Minibinder substitutions against a Sphingomonadaceae hemerythrin-like protein

A phenylalanine was the only aromatic residue at the site, set in a largely nonpolar helical stretch beside a more polar segment near the C-terminus. The target was a hemerythrin-like domain-containing protein from Sphingomonadaceae, and the binder was a helical 75-residue minibinder. All structures and effects on binding came from computational prediction, not from measurement.

Target sequence: MASTTKSKAAAHQARRTSTPKPGTRRKAVAAEPIADTGASAAATAEDPVSPSASFDRSNVFKIAGAAALGVVAGLAANFGRKLAVQAPTVLAGGWRDALAAEHKAVLRLFELIEATDDSQTARRSVLLTQIKHALGKHAFQEENVIYPALRDHGEGTEAERLVSDHGEVKHALFELERMPRQGEAFIARLRALRSSLEVHMRAEEEDLFPLLDARLDEAASRELTSRMNKEGLKLA

Starting binder: EKTIEELKQEVEEKVAATEFDDEDILEDFINWLIKRFFKAMAKVDPGDGKKASEVFAFFAGIYITAVFRYAASQQ

Predicted structure:
């Protein structure tokens, strides 16, 4: 199957037998461990002379130094991911405006992935990973901070409905991860998910978040914002 | 309005003065740091990739320091 025939190579990528594990993604960004590890080992093992014999102490220092650089590089990359995901939250100033900004950022990712064609299967995989990360962080802070506050301020039935909606989103993301990145089925599923997300987000922005906001004084609003930012940072 | 150098000084002083022995303290610091990063980056001339990389590297270094000190406190 040639890549010129409807991105069959994309199907191979979409069918990478790896299912992303919750909270431990191995790839797009997380291709890091394998590639970096291979490069580090390649740097020490691919030098002109094959060290089939036992290593001396200078090789141990090279390996230790490479491991330390790998940790620092990994932490720097982690900082970059936190910047990309947390920017709407920390720049907005308050919990309600932050969540609205995050909604817009997620919907922008849907616009980008829906604008791709079947030849762009690698881009589709990257964008799906970004969607999953952004929605996961977004949902986590809502579920742990915002929805409990809704419940505590008289909207418990609605808070449970919003949590149930998140369950449907998580299921949709699970389905999308297994699908070939090529073909109408993948894009149609993304559009269906975006449509249900927009209904969910509209209920929050137009009805439930304004109700909660009106029931919070300034100190309570600042506290909710602080708790939300801390929870979101855990998954950013 | 603070300059890039004033922002760098502020974050150096904050990381030095903070005891990172509690996850909430670390997380508050990281959110605070990210806000300063974007303030500093907003002052970098568009297209000055060298300055942008320098600002990123500096703030990433502060982040790494905080993370290492928190990890050490948990030993």
């Amino acid at each position: 199957m040639a890549s010129t025939t409807k991105s069959k190579a994309a199907a191979h990528q979409a069918r990478r037998t790896s299912t992303p594990k919750p909270g431990t993604r191995r790839k797009a960004v997380a291709a890091e461990p394998i590639a970096d590890t291979g490069a580090s080992a390649a740097a020490t093992a691919e030098d002109p002379v094959s060290p089939s014999a036992s290593f001396d102490r200078s090789n141990v220092f090279k390996i230790a130094g490479a491991a330390a650089l790998g940790v620092v590089a990994g932490l720097a990359a982690n900082f970059g991911r936190k910047l990309a995901v947390q920017a709407p939250t920390v720049l907005a100033g308050g919990w309600r405006d932050a969540l609205a900004a995050e909604h817009k950022a997620v919907l922008r990712l849907f616009e980008l992935i829906e604008a791709t064609d079947d030849s762009q299967t690698a881009r589709r995989s990257v964008l799906l990973t970004q969607i999953k990360h952004a929605l996961g962080k977004h949902a986590f802070q809502e579920e742990n901070v915002i929805y409990p506050a809704l419940r505590d301020h008289g909207e418990g039935t609605e808070a449970e409905r919003l949590v149930s909606d998140h369950g449907e989103v998580k299921h949709a993301l699970f389905e999308l991860e297994r699908m070939p990145r090529q073909g109408e089925a993948f894009i149609a599923r993304l559009r269906a998910l975006r449509s249900s997300l927009e209904v969910h987000m509209r209920a929050e922005e137009e009805d439930l978040f304004p109700l909660l906001d009106a029931r919070l004084d300034e100190a309570a609003s600042r506290e909710l914002t602080s708790r939300m930012n801390k929870e979101g940072l855990k998954l950013a | 309005e603070k300059t890039i150098e004033e922002l760098k000084q502020e974050v150096e002083e904050k990381v030095a003065a903070t005891e990172f022995d509690d996850e909430d303290i670390l997380e508050d610091f990281i959110n605070w740091l990210i806000k300063r990063f974007f303030k500093a980056m907003a002052k970098v001339d568009p297209g000055d990739g060298k300055k942008a990389s320098e600002v990123f590297a500096f703030f990433a270094g502060i982040y790494i320091t905080a993370v290492f000190r928190y990890a050490a406190s948990q030993q």

Substitutions always refer to the binder. Each mutant was built on the current lead and compared with it.

1. F37Y and I64T changed helices 2 and 3 of the starting design, which could not be placed reliably on the target, so the old residues had no assignable contacts. Binding was evaluated for the pair, which helped in the prediction, and the mutant became the current lead. Y37 lay against target L83, and T64 against target L75. An aromatic ring and a threonine methyl both suit leucine surfaces, but neither substitution could be credited alone.

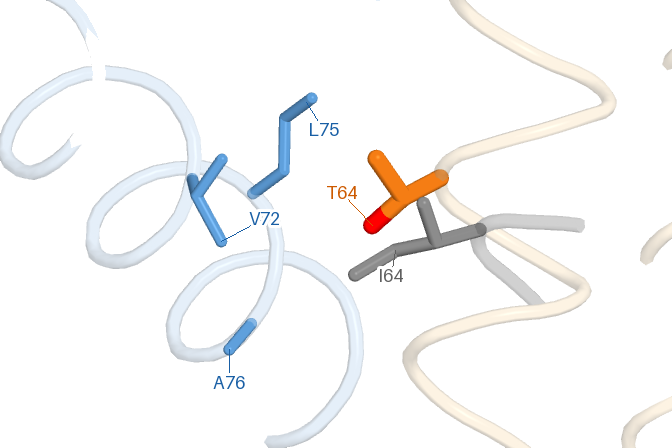
I64T near target V72, L75 and A76, with the old side chain gray, the new one orange and target residues blue. Dashes in these pictures mark polar contacts in a single prediction; a bond that most other predictions lack is treated as absent in the text.

2. E27Y replaced a helix 2 glutamate lying against target K230, L233 and K234, while F68L replaced a helix 3 ring touching target V71 and L75. The pair was flagged for a possible gain in predicted affinity and was carried forward. Y27 kept the same partners, L68 retained only L75, and the binder shifted, losing the salt bridge from its D24 to target K230. Tyrosine may have covered the leucine and the lysines' hydrocarbon stems better than glutamate, although F68L could also have contributed.

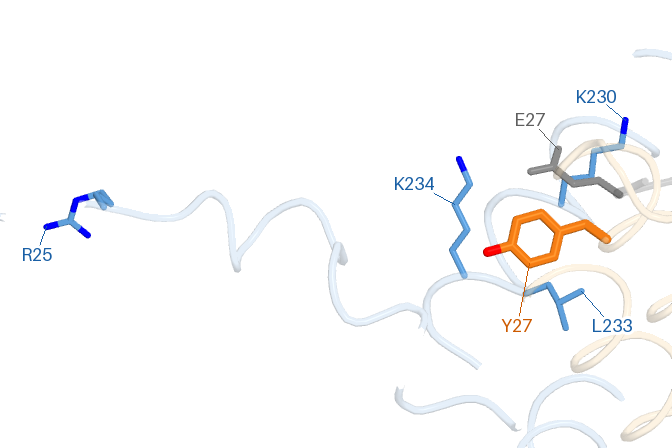
E27Y near target K230, L233 and K234.

3. N31Y removed a helix 2 asparagine that touched target V90 and hydrogen-bonded to target Q86 and the N229 backbone. Basically, it pushed predicted binding sharply upward, and this mutant became the current lead. Y31 gave up those hydrogen bonds and rested on target V90, S226, N229 and L233. The binder moved, and its I34 left target K82 and Q86 for L233. The longer side chain probably filled the space between the two target segments more fully.

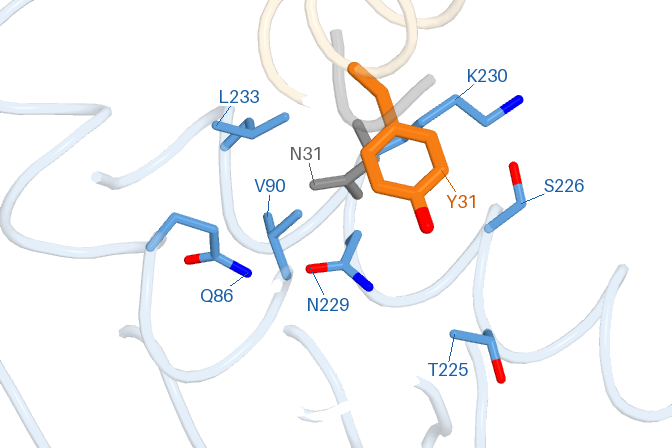
N31Y among target Q86, V90, S226, N229 and L233.

4. S53A and G61K changed helix 3 residues with no consistent target contact. On evaluation, they neither helped nor hurt predicted binding, and the lead was retained. The pose moved, but neither new residue found a lasting partner, which probably explained the indifference.

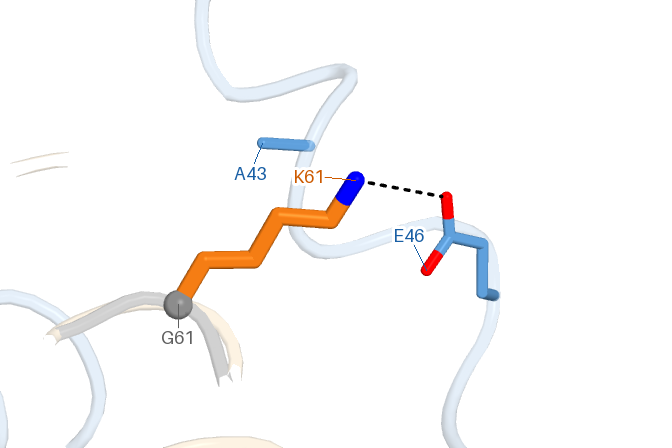
G61K near target A43 and E46.

5. K43N removed a helix 2 lysine that had no regular partner on the target. It was flagged as likely to leave predicted affinity unchanged and was not kept. N43 also stayed clear despite a shift in pose, suggesting that this charge mattered little to the interface.

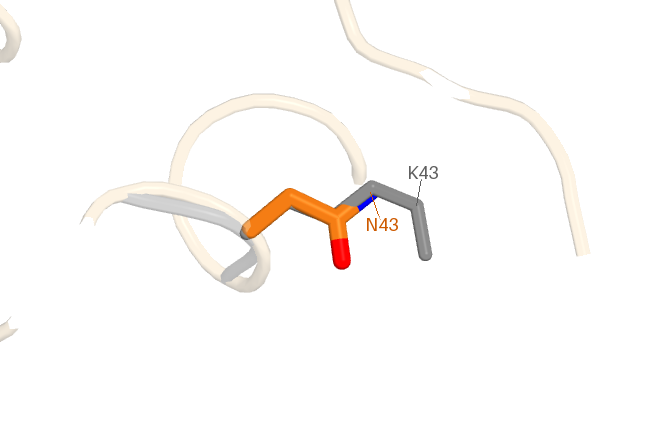
K43N, with no target residue close enough to be drawn.

6. E23R and D28E altered two helix 2 acids: E23 grazed target K234, and D28 lay against target K230 in a salt bridge. Together they pushed predicted binding downward and were dropped. In the shifted pose, R23 still only grazed K234, while E28 touched K230 without the bridge. Either the lost ion pair or a positive charge beside the lysines could have been responsible.

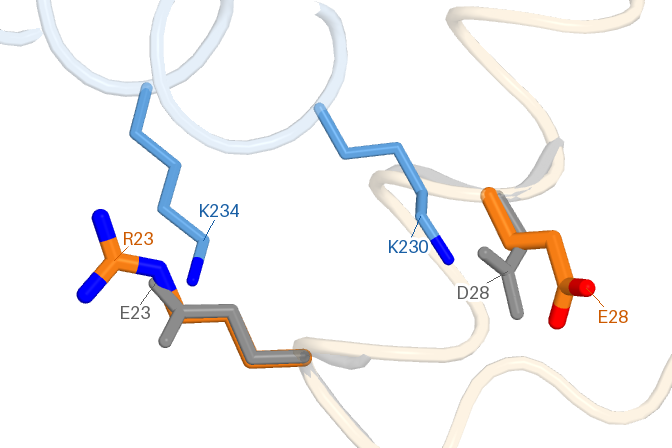
D28E and E23R near target K230 and K234.

7. V15H in helix 1 and T65S in helix 3 replaced residues that did not engage the target consistently. Evaluation predicted neither benefit nor harm to binding, so the lead stood. Both new residues remained outside the interface, and a shift that brought binder T64 against target V72 apparently added little.

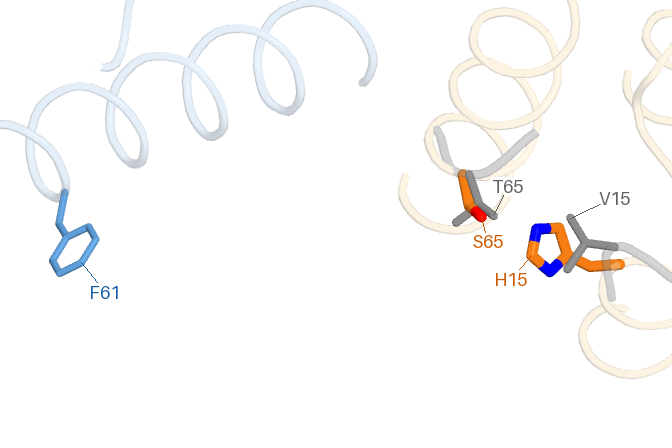
T65S and V15H, shown with target F61.

8. V15H was next paired with R36Q in helix 2, where the arginine likewise lacked a stable target contact. The flag was for probably no change in predicted affinity, and neither was kept. H15 and Q36 gained no regular partners. The pose moved and binder E23 formed a salt bridge with target K234, perhaps too exposed to solvent to add much.

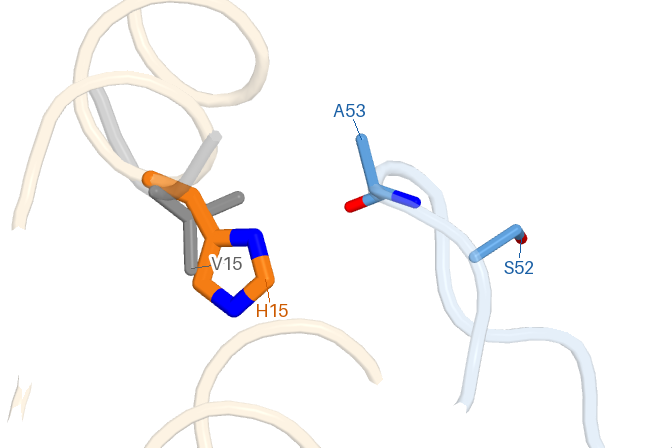
V15H near target S52 and A53.

9. S53A alone removed a hydroxyl that had no persistent contact with the target. Basically, it moved predicted binding nowhere and was set aside. A53 merely brushed target A45 in a shifted pose, consistent with a peripheral position.

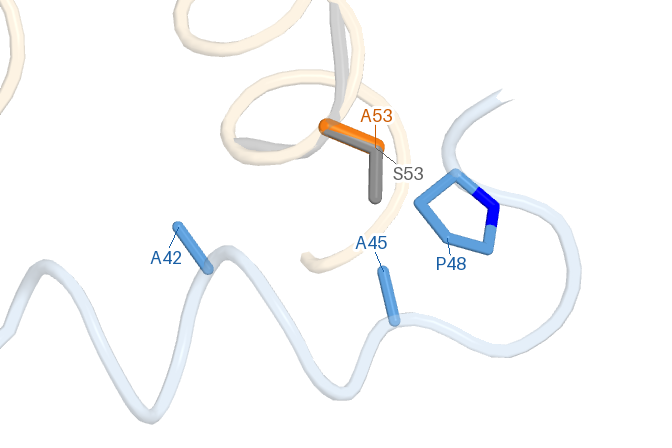
S53A near target A42, A45 and P48.

10. Y27W enlarged the ring against target K230, L233 and K234, and T64F enlarged the residue against target L75. The pair hurt binding in the prediction and was discarded. W27 exchanged K230 for target K82, while F64 spread over target V72, L75 and A76. The binder shifted and gained contacts through I34 and F38, but its D28, Y31 and A60 lost their packing against target K230, V90 and A76, respectively. The added bulk may have disturbed the fit.

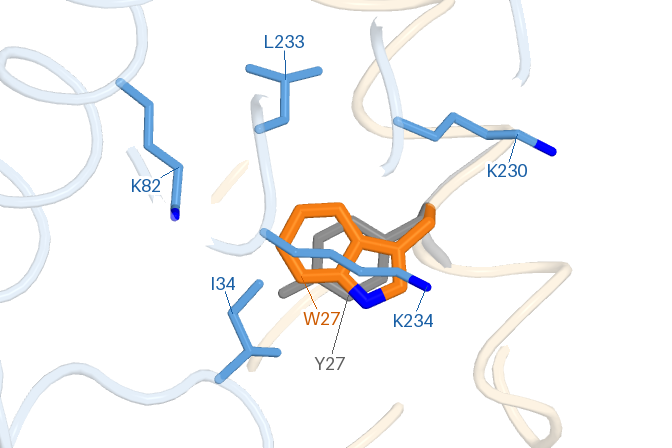
Y27W near target K82, K230, L233 and K234.

11. Y27W was then combined with F56L, which replaced a helix 3 ring covering target F79, G80 and L83. This mutant was flagged as probably neutral for predicted affinity, and the lead remained. W27 kept the tyrosine's partners, whereas L56 held only F79. As the pose moved, binder I34 reached target F79 and binder T64 reached target V72, possibly compensating, though binder D28 lost its packing against K230. Tryptophan's tolerance here suggested that T64F was the likelier problem in mutant 10.

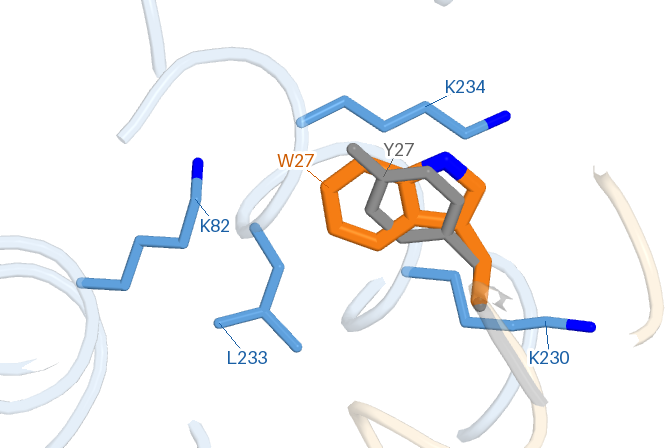
Y27W beside target K82, K230, L233 and K234.

12. F56I and Y63T removed two helix 3 rings. F56 covered target F79, G80 and L83, while Y63 lay along target L75, N78, F79 and K82 and hydrogen-bonded to N78. The pair drove predicted binding steeply downward and was rejected. No reliable placement remained from which to read contacts. Since leucine had been tolerated at 56, losing Y63 seemed the likelier cause, though two β-branched residues might also have strained the helix.

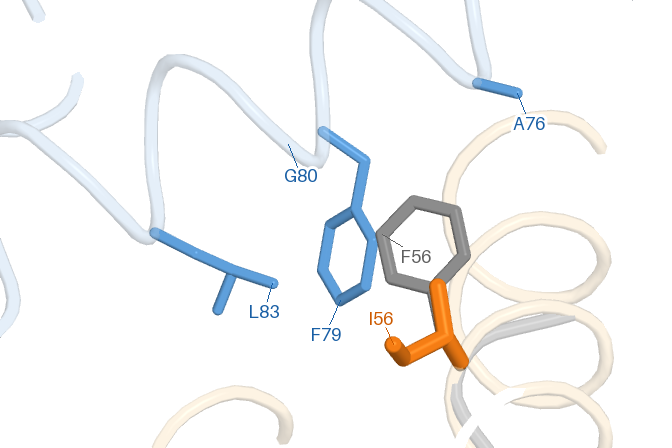
F56I near target A76, F79, G80 and L83.

13. Y37F restored the original phenylalanine against target L83, and V67I lengthened a helix 3 side chain against target L75. Binding was evaluated as about the same in the model, and the lead was unchanged. Both residues kept their partners, although binder Y63 slipped off L75 as the pose moved. The hydroxyl at 37 thus appeared dispensable in this background.

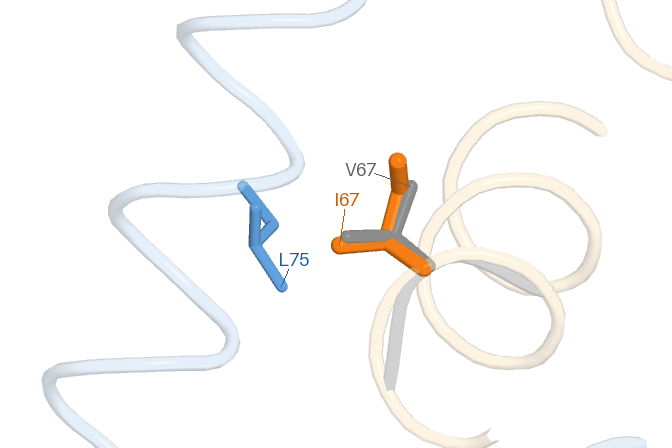
V67I beside target L75.

14. Y31R replaced the ring against target V90, S226, N229 and L233, while R69V changed a helix 3 residue with no settled contact. The pair was flagged as likely neutral for predicted affinity and was not adopted. R31 kept all but L233, and V69 stayed unengaged. Binder D28 lost target K230 and binder I34 lost target V90, but binder E23 formed salt bridges with target K230 and K234. Arginine's long stem may have stood in for the ring, aided by the new ion pairs.

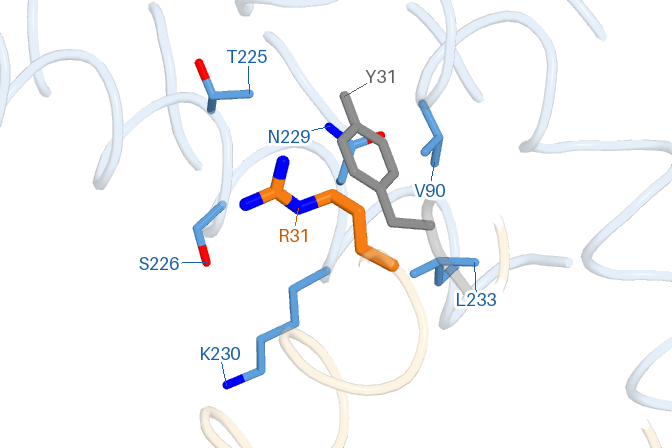
Y31R among target V90, S226, N229, K230 and L233.

15. Y63L alone replaced the tyrosine that spanned target L75, N78, F79 and K82 and hydrogen-bonded to N78. Basically, it pushed predicted binding far downward, and it was dropped. The binder could no longer be positioned with confidence. Nonpolar character alone seemed insufficient, although the roles of the ring and its hydroxyl were not separated.

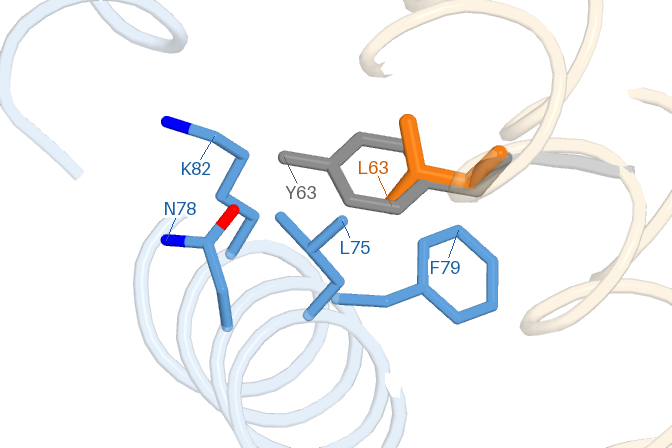
Y63L near target L75, N78, F79 and K82.

16. F56L and F59H changed two helix 3 rings touching target F79, with F56 also reaching target G80 and L83. Evaluation showed no clear help or harm to predicted binding, so the lead was kept. Both replacements contacted only F79, and a shift brought binder K35 to target V90 and binder T64 to target V72. Keeping F79 covered may have been enough.

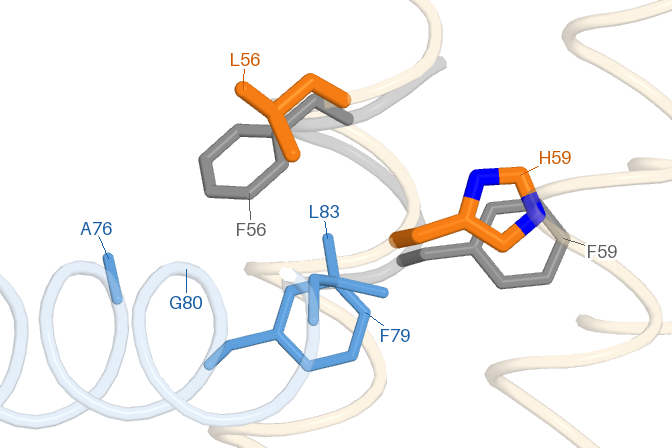
F56L and F59H near target A76, F79, G80 and L83.

17. I34W replaced a helix 2 isoleucine nestled among target L83, V90 and L233, and K35L replaced a lysine skimming V90. The pair was flagged for a large loss in predicted affinity and was discarded. L35 still only skimmed V90, while W34 additionally reached target F79, K82 and Q86. The binder shifted, its Y31 losing target V90 and its Y63 losing target L75 and K82. The indole probably crowded these tyrosines out of place, though K35L was not tested separately.

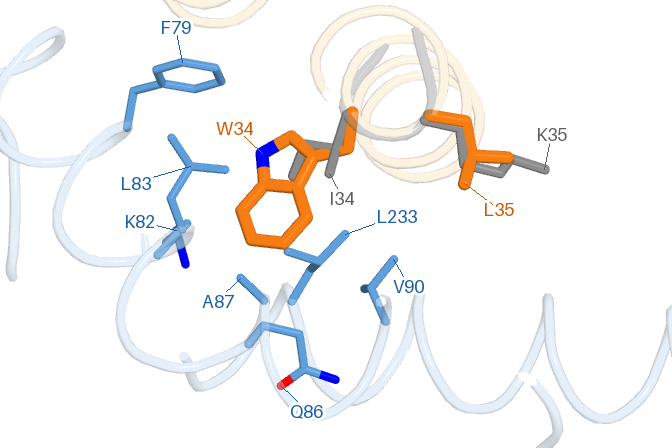
I34W and K35L near target F79, K82, L83, Q86, V90 and L233.

The best design was mutant 3, carrying E27Y, N31Y, F37Y, I64T and F68L. It had a confidently modelled interface and far better predicted binding than the start.

Final binder: EKTIEELKQEVEEKVAATEFDDEDILYDFIYWLIKRYFKAMAKVDPGDGKKASEVFAFFAGIYTTAVLRYAASQQ

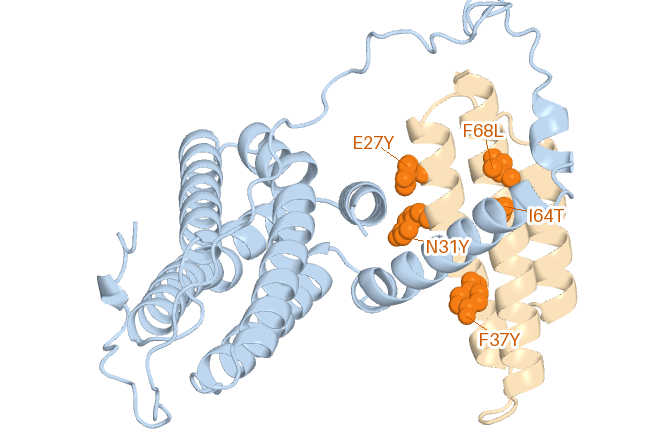
The final complex, with the target pale blue, the binder pale orange and side chains that differ from the start as orange spheres.

The predictions favored a binder whose helix 3 followed the target's L75–L83 stretch while helix 2 spanned from L83 to the C-terminal segment. The clearest preferences were tyrosine at binder 63, beside target N78 and F79, and a long side chain at binder 31, tyrosine or possibly arginine, reaching from target V90 to N229. An aromatic at 27 suited target L233 and the nearby lysines, as did an acid at 28 or 23 able to pair with K230.

Binder I34, an aromatic at 37 and F38 covered target L83 and its nonpolar neighbors. Positions 56 and 59, with A60, covered target F79 and accepted leucine and histidine, respectively. Modest side chains at 64, 67 and 68 fitted target L75. The predictions argued against replacing Y63 with a smaller residue and, less firmly because those substitutions came in pairs, against large rings at 34 or 64 and E23R with D28E. Substitutions away from the interface offered no predicted gain.